# Nanobody changes against a bacterial DUF2442 domain

This site on a bacterial DUF2442 domain-containing protein posed a mixed chemical problem: acidic side chains, aromatic and aliphatic patches, and exposed strand backbone all lay within reach of one nanobody. Burying polar groups costs hydration, so covering such a surface means finding them new partners. Every structure and binding outcome below was a computational estimate, and none was measured.

Target sequence: MIPKVEQVYPCDDYKIYLYFNDGKVKLYDASHLIEKGVFQKLKDKDFYKERCTVLNNTLAWDLSGNYDPTDCLDLDPLELYKNSIEVADPLEKARLM

Starting nanobody (VHH): DVQLVESGGGLVQAGGSLRLSCAASGFRFIIYYMYWGRQAPGKGREWVSGINPFGDDTAYASSVKGRFTISRDNAKNTLYLQMNNLKPEDTALYYCVKARPGQNLRGWPSGGFQYWGQGTQVTVSS

Folding the sequences together gives this model.
Amino acid sequence: MIPKVEQVYPCDDYKIYLYFNDGKVKLYDASHLIEKGVFQKLKDKDFYKERCTVLNNTLAWDLSGNYDPTDCLDLDPLELYKNSIEVADPLEKARLM
Amino acid sequence: DVQLVESGGGLVQAGGSLRLSCAASGFRFIIYYMYWGRQAPGKGREWVSGINPFGDDTAYASSVKGRFTISRDNAKNTLYLQMNNLKPEDTALYYCVKARPGQNLRGWPSGGFQYWGQGTQVTVSS
Repeated sequence: MIPKVEQVYPCDDYKIYLYFNDGKVKLYDASHLIEKGVFQKLKDKDFYKERCTVLNNTLAWDLSGNYDPTDCLDLDPLELYKNSIEVADPLEKARLM
Repeated sequence: DVQLVESGGGLVQAGGSLRLSCAASGFRFIIYYMYWGRQAPGKGREWVSGINPFGDDTAYASSVKGRFTISRDNAKNTLYLQMNNLKPEDTALYYCVKARPGQNLRGWPSGGFQYWGQGTQVTVSS
């Protein structure tokens, strides 16, 4: 089964919370991507934060301006699932406060 | 089914205050950005305010900044808009919006609404 990302929450330090369809929350570190090819666009923090979304059932950044799933920077959801660290849901802490 | 039900509108004199509520159901409210929009008679839809899932980052249209406050209660799945110092130009149908994943707070949710409510009428008399 290929995992599907439901929600993404990018933080200022290039860490991104990923909410998967199996209910798990994982933390992905995207800081290594900013040195690599087309992902160098993520050095622009406005692009990194403002275009971050879910396209193709995975973490993506929109290039098109209208969230066209064929015109984005997206990541393999299976690699995200394997390479991200399972964490407690940060929104549970906010809810308890 | 996703449902967004607004309440709290009414008739108020200029300078007055109202507090709008939006009861949300049918989705995981706590993981989504939420927004308020409005539509005045004879005009298009206008973005008013947005709030992130934590409730700690907010944004406002310039026409309402300093007068309106967006908030959310994630335990009650409810979005709020406190409107102070109301003006006749604030007269509109106000509605809450659930947007697509990963939205930002710089205007309307990119790519449009995913869902929006029927709205609650606010009328500000002079």

Residues were numbered sequentially along each chain, not by an antibody scheme. At the start, the binder's CDR1 paired Arg28 with target Glu6 and set Ile31 against target Gln7, Tyr19 and Leu91. CDR2 met the helix around target Leu91, while CDR3 reached target Gln7, Thr53, Val54 and Tyr67. All changes were in the binder, and each mutant was built from and compared with the reference, the best design up to that point.

## 1. Phe54His and Gln103Ile

With Phe54His in CDR2 and Gln103Ile in CDR3, predicted binding was improved. Phe54 had rested against target Pro90, Leu91 and Ala94, whereas histidine only grazed Leu91 and Glu92. Ile103 brushed target Tyr67, where glutamine had made no lasting contact, and binder Ile31 gained a backbone hydrogen bond to target Tyr9. Neither change could be credited separately, and both entered the reference.

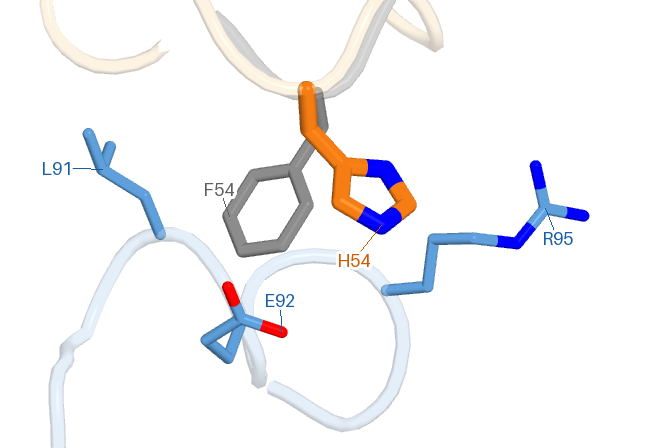
Phe54His near target Leu91, Glu92 and Arg95, with the old binder laid onto the new pose (old side chain gray, new orange, target residues blue). Dashes in these pictures mark polar contacts in a single prediction; a bond that most other predictions lack is treated as absent in the text.

## 2. Tyr32Phe

Tyr32Phe in CDR1 made the modelled interaction stronger. Tyrosine had hydrogen-bonded to the backbone of target Glu6, while phenylalanine lay against target Gln7. The ring's fit may have been worth more than a hydroxyl that had to shed water to bind. Phe32 was kept.

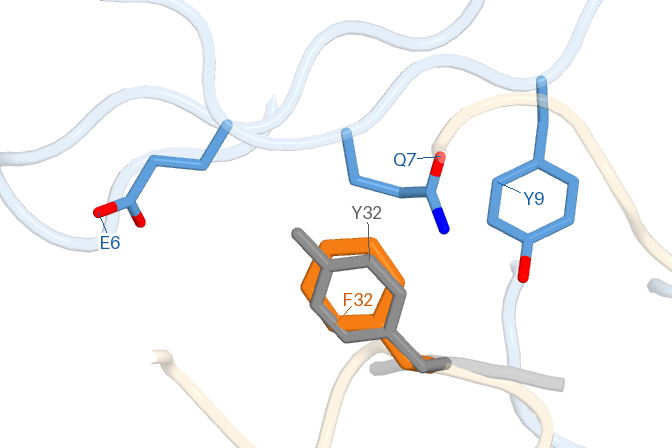
Tyr32Phe beside target Glu6, Gln7 and Tyr9.

## 3. Pro101Gly

Pro101Gly in CDR3 greatly reduced predicted binding. Proline had nestled against target Gln7 and Val54 and made a backbone hydrogen bond to Thr53; glycine only skimmed Gln7 and Thr53. Binder Ile31 also lost its hydrogen bond to Gln7. New CDR3 contacts with target Val8, Tyr9 and Leu55 apparently could not compensate in this background, so Pro101 stayed.

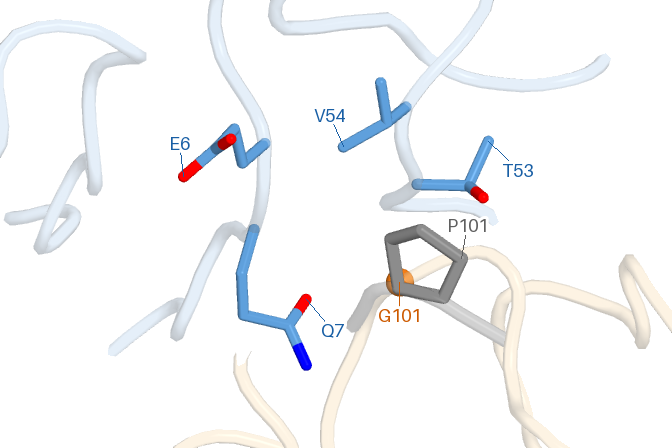
Pro101Gly beside target Glu6, Gln7, Thr53 and Val54.

## 4. Arg28Pro

Arg28Pro in CDR1 was computed to be highly unfavorable and was dropped. Arginine had formed a salt bridge with target Glu6 and a hydrogen bond to the backbone of target Phe20. Proline could supply neither, a plausible cause, although the mutant could not be placed reliably on the target.

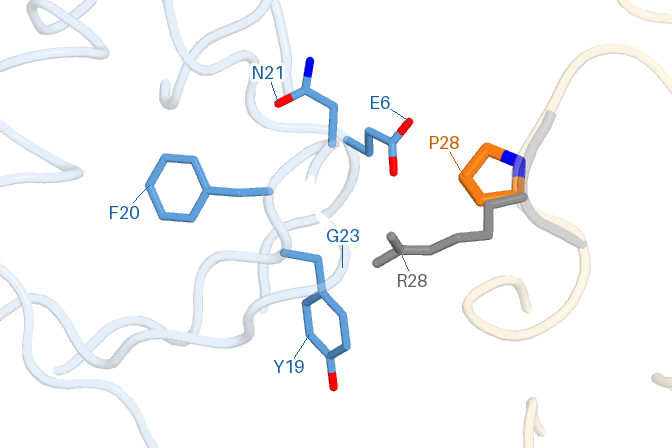
Arg28Pro laid onto the earlier design's pose, near target Glu6, Phe20 and Gly23.

## 5. Asp56Gly, Arg100Ala and Pro101Gly

Combining Asp56Gly in CDR2 with Arg100Ala and Pro101Gly in CDR3 gave much lower predicted affinity. The old side chains had touched target Lys93, Tyr67, and Gln7 and Val54, respectively. Trimming them all perhaps removed too much surface, but the resulting pose was too uncertain to apportion blame. The reference stood.

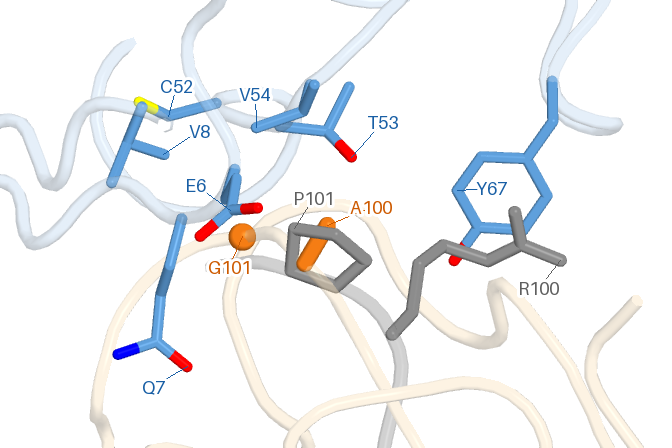
Pro101Gly and Arg100Ala with target Gln7, Thr53, Val54 and Tyr67.

## 6. Ile30Arg, Pro101Gly and Trp108Ile

Together, Ile30Arg in CDR1 and Pro101Gly and Trp108Ile in CDR3 strengthened the modelled interaction. Ile30 had no stable contact in the reference, but arginine formed a salt bridge with target Asp89. Gly101 gave up proline's packing while retaining the backbone hydrogen bond to target Thr53. Position 108 engaged the target in neither form, and binder His54 gained a hydrogen bond to the backbone of target Leu91.

The new charge pair was a plausible contributor, though it was not isolated. Since Pro101Gly alone had been predicted to hurt, its acceptability evidently depended on context. All three changes were carried forward.

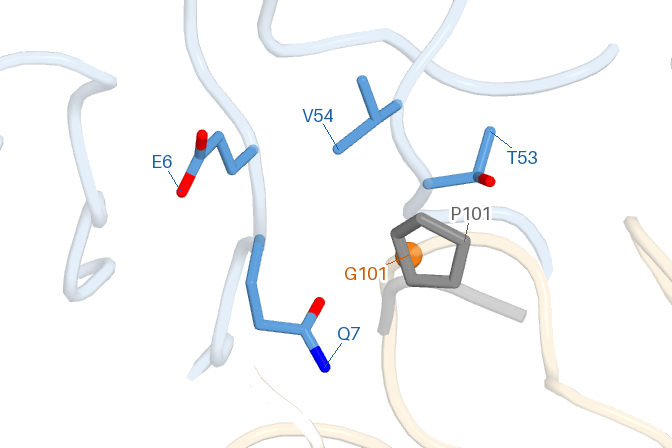
Pro101Gly with target Glu6, Gln7, Thr53 and Val54.

## 7. Gly111Ser

Predicted affinity was higher with Gly111Ser in CDR3. Glycine had only grazed target Asn66 and Tyr67; serine settled against Asn66 and hydrogen-bonded to its backbone. A small hydroxyl seemed well suited to this loop. Binder Asn104 also gained packing and a hydrogen bond at target Glu50, and binder Phe32 reached target Glu6. This mutant became the reference.

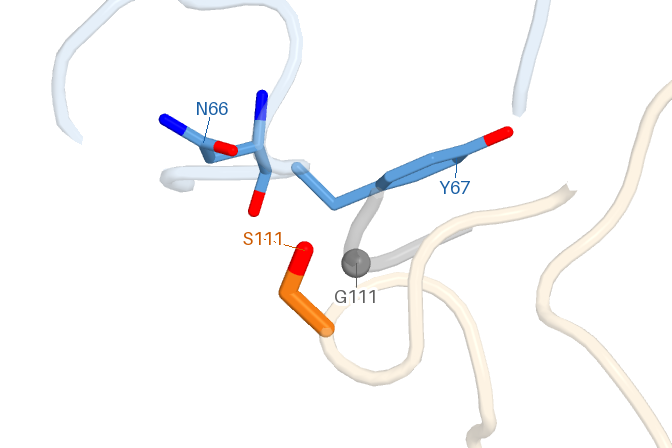
Gly111Ser beside target Asn66 and Tyr67.

## 8. Gly102Ser

Gly102Ser in CDR3 left the modelled interaction far weaker. Glycine's backbone hydrogen bond to target Gln7 gave way to faint contact with Gln7 and Tyr9, and binder Asn104 lost its hold on target Glu50. Even a small side chain may have disturbed the loop's fit against the strand. Gly102 was retained.

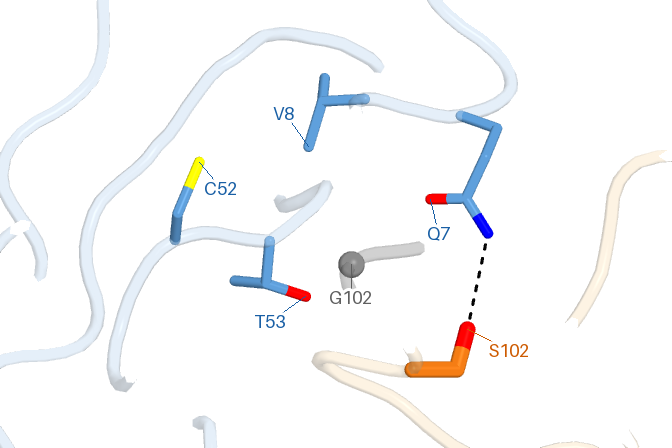
Gly102Ser near target Gln7, Val8, Cys52 and Thr53.

## 9. Ala99Gly

After Ala99Gly in CDR3, predicted binding was essentially unchanged. Neither residue made lasting contact with the target. Binder Gly101 traded its hydrogen bond to target Thr53 for bonds to Gln7 and Val8, while binder Ile31 lost its bond to Gln7 and Asn104 its packing against target Glu50. Gains and losses seemed to cancel, and the reference kept Ala99.

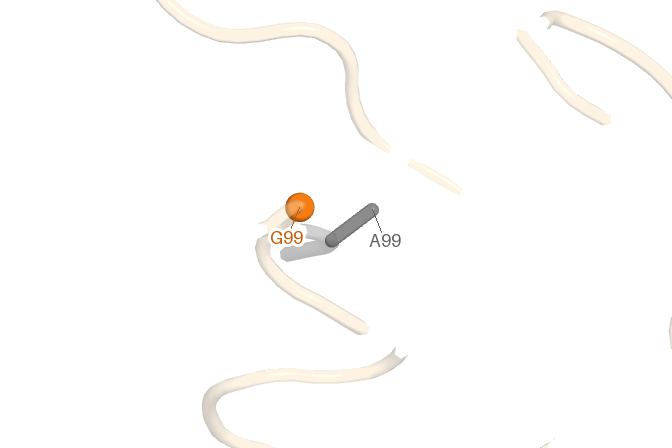
Ala99Gly, with no target residue close enough to be drawn.

## 10. Arg28Tyr, Arg30His and Gly102Ser

Arg28Tyr and Arg30His in CDR1, with Gly102Ser in CDR3, were expected to hurt badly. Tyr28 lay against target Gly23 instead of bonding to Glu6 and Phe20. Arg30 had by now bridged to both target Asp89 and Glu92; histidine offered them only hydrogen bonds and touched Leu91. Ser102 preserved the backbone bond to target Gln7 this time.

Binder Arg100 left target Tyr67 for Glu6 and Asn57, and binder Ile31 and His54 lost hydrogen bonds. Removing positive charge from CDR1 was a likely cost, but the changes could not be separated. None was kept.

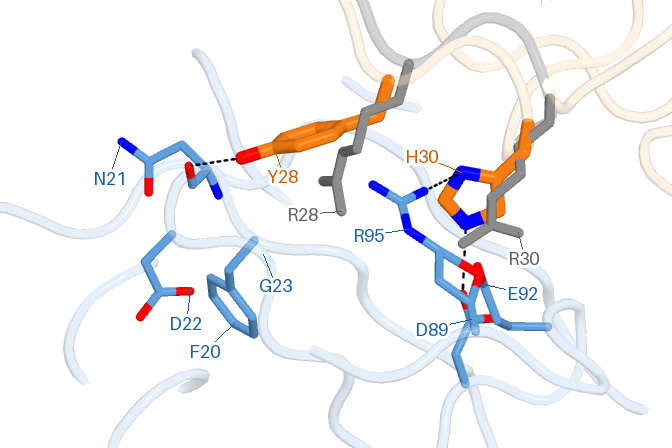
Arg30His and Arg28Tyr near target Phe20, Gly23, Asp89 and Glu92.

## 11. Arg30Leu

Arg30Leu in CDR1 sharply lowered predicted affinity and was discarded. The salt bridges to target Asp89 and Glu92 vanished, leaving marginal contact with Leu91 and Glu92. A hydrocarbon side chain presumably had little to offer these carboxylates.

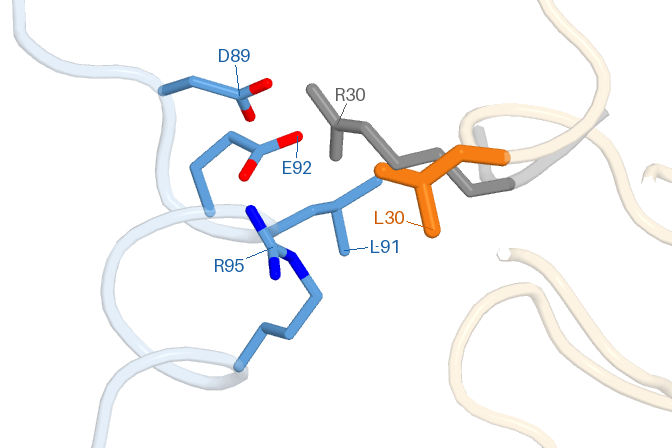
Arg30Leu beside target Asp89, Leu91, Glu92 and Arg95.

## 12. Pro109Gln

The modelled interaction got much weaker with Pro109Gln in CDR3. Proline had sat against target Tyr67, whereas glutamine found no stable partner. Contacts of binder Phe32 with target Glu6 and binder Asn104 with target Glu50 disappeared too. Proline probably both complemented the aromatic ring and shaped the loop, and it remained.

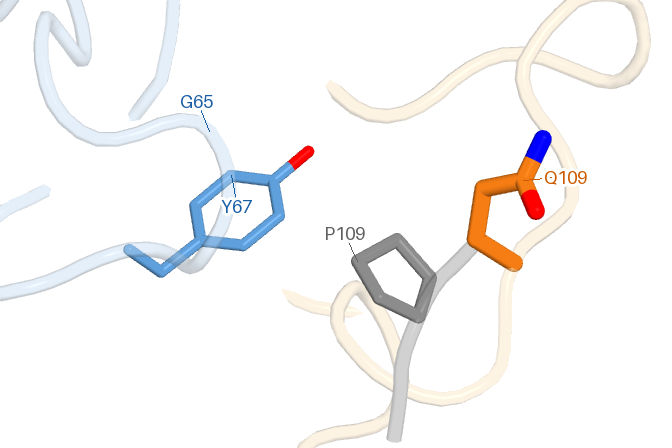
Pro109Gln near target Gly65 and Tyr67.

## 13. Gly102Asp

Gly102Asp in CDR3 was computed to be strongly unfavorable. Aspartate lost the backbone hydrogen bond to target Gln7 and merely brushed Gln7 and Cys52. Taken with the serine result, this suggested that a side chain fitted poorly here, with charge perhaps adding a desolvation cost. The reference was unaltered.

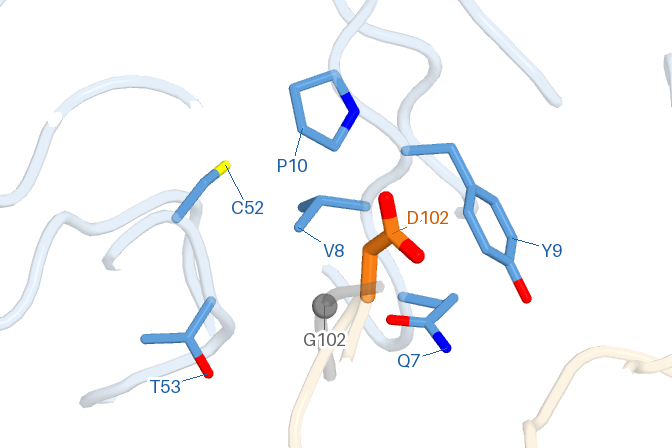
Gly102Asp near target Gln7, Val8, Tyr9 and Cys52.

## 14. Arg30Lys

Predicted binding was greatly reduced by Arg30Lys in CDR1. Lysine kept the salt bridge to target Glu92 but missed Asp89, and CDR3 lost packing against target Glu50 and Asn66. Positive charge alone seemed insufficient: arginine's broad guanidinium group could span both acids. Arg30 stayed.

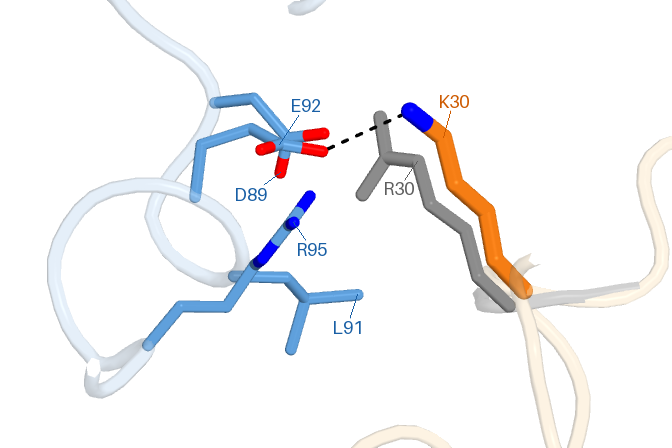
Arg30Lys beside target Asp89, Leu91, Glu92 and Arg95.

## 15. Ser111Phe

Ser111Phe in CDR3 was expected to hurt considerably. Phenylalanine lay against target Asn66 and Tyr67 but forfeited serine's hydrogen bond to the Asn66 backbone. As with glycine, the missing hydroxyl may have mattered, and extra bulk did not replace it. Ser111 was kept.

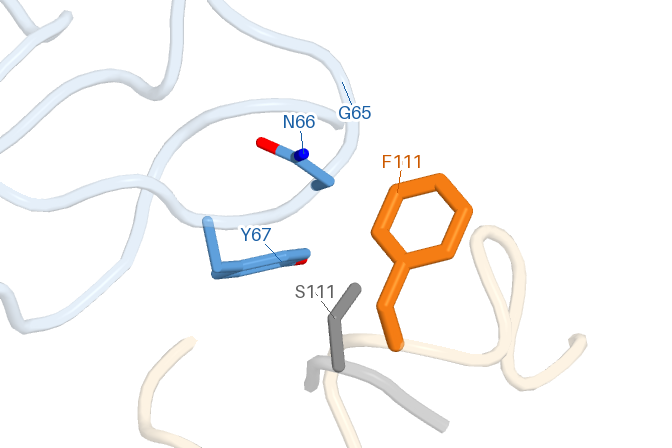
Ser111Phe beside target Gly65, Asn66 and Tyr67.

## 16. Gly112Glu

With Gly112Glu in CDR3, predicted affinity was far lower. Glutamate pressed against target Tyr67 and hydrogen-bonded to it, where glycine had hardly reached. However, binder His54, Gly101 and Gly102 lost their hydrogen bonds to target Leu91, Thr53 and Gln7, respectively. The local gain apparently unseated the wider interface, and the change was dropped.

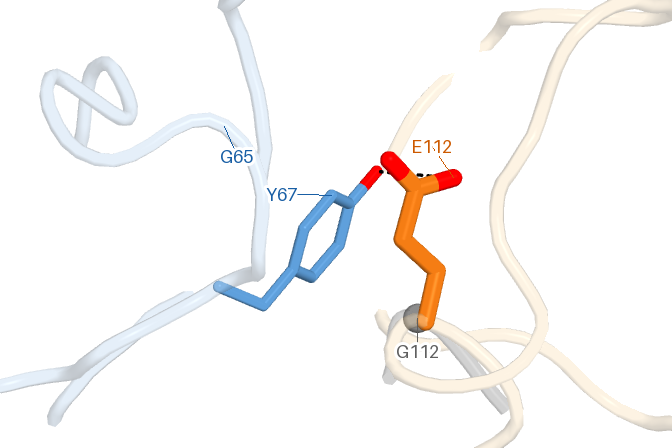
Gly112Glu near target Gly65 and Tyr67.

## 17. Asn104Arg

Asn104Arg in CDR3 improved predicted binding. Asparagine had rested against target Glu50 and hydrogen-bonded to its backbone and to Tyr67, yet arginine only grazed both residues. These contacts did not explain the gain; longer-range attraction to Glu50 was possible, but no salt bridge appeared. Arg104 joined the reference.

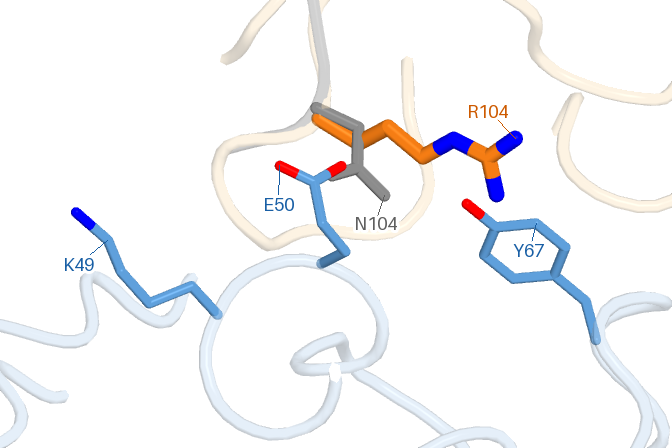
Asn104Arg near target Lys49, Glu50 and Tyr67.

## 18. Arg28Tyr and Gly112Pro

Pairing Arg28Tyr in CDR1 with Gly112Pro in CDR3 made the modelled interaction far weaker. Tyr28 abandoned arginine's bonds to target Glu6 and Phe20 and only skimmed Asp89 and Glu92. Pro112 lost glycine's faint contact with target Tyr67. The result fitted the earlier replacements of Arg28, though proline could also have strained CDR3. Neither change was adopted.

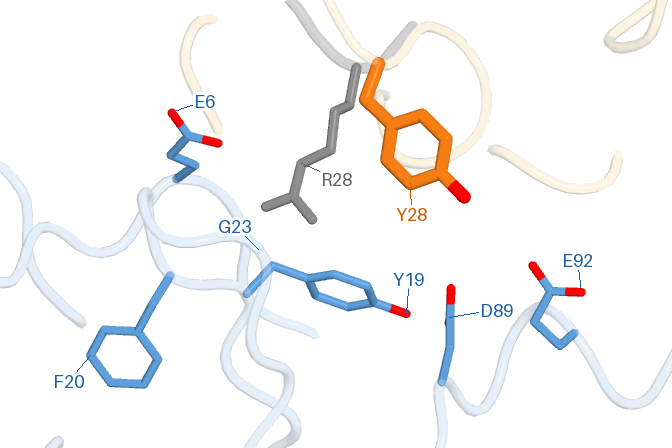
Arg28Tyr with target Glu6, Phe20, Asp89 and Glu92.

## The best design and what the target favored

Mutant 17 was the best overall, with a confidently modelled interface and predicted binding far stronger than at the start. It carried Ile30Arg, Tyr32Phe, Phe54His, Pro101Gly, Gln103Ile, Asn104Arg, Trp108Ile and Gly111Ser.

Final nanobody: DVQLVESGGGLVQAGGSLRLSCAASGFRFRIFYMYWGRQAPGKGREWVSGINPHGDDTAYASSVKGRFTISRDNAKNTLYLQMNNLKPEDTALYYCVKARGGIRLRGIPSSGFQYWGQGTQVTVSS

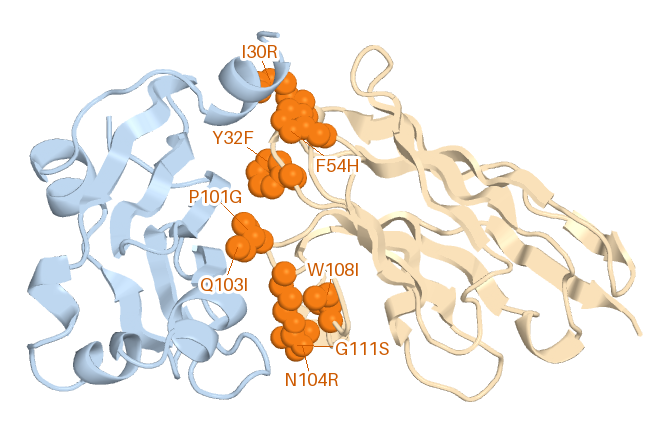
The final complex, with the target pale blue, the binder pale orange and side chains that differ from the start as orange spheres.

The predictions favored arginines in CDR1 facing the target's acids: Arg28 for Glu6 and the Phe20 backbone, and Arg30 for Asp89 and Glu92. Beside them, the binder's nonpolar Ile31 and Phe32 covered the strand around target Gln7, while Ile31, Pro53 and His54 met target Leu91.

In CDR3, the models favored a close backbone approach, with Gly101 bonding to target Thr53 and Gly102 to Gln7 and Val8, although glycine at 101 was acceptable only alongside other changes. Binder Ile103 lay against target Tyr9, Pro10 and Lys49, and Arg100 and Pro109 against target Tyr67. Position 111 was best served by a small hydroxyl for the target's Asn66 backbone, and arginine was preferred at 104 for unclear reasons.

The predictions argued against replacing either CDR1 arginine (even with lysine at 30), adding a side chain at 102, removing Pro109 or placing a bulky ring at 111. They also disfavored glutamate at 112, whose new local contact came with the loss of hydrogen bonds across the site.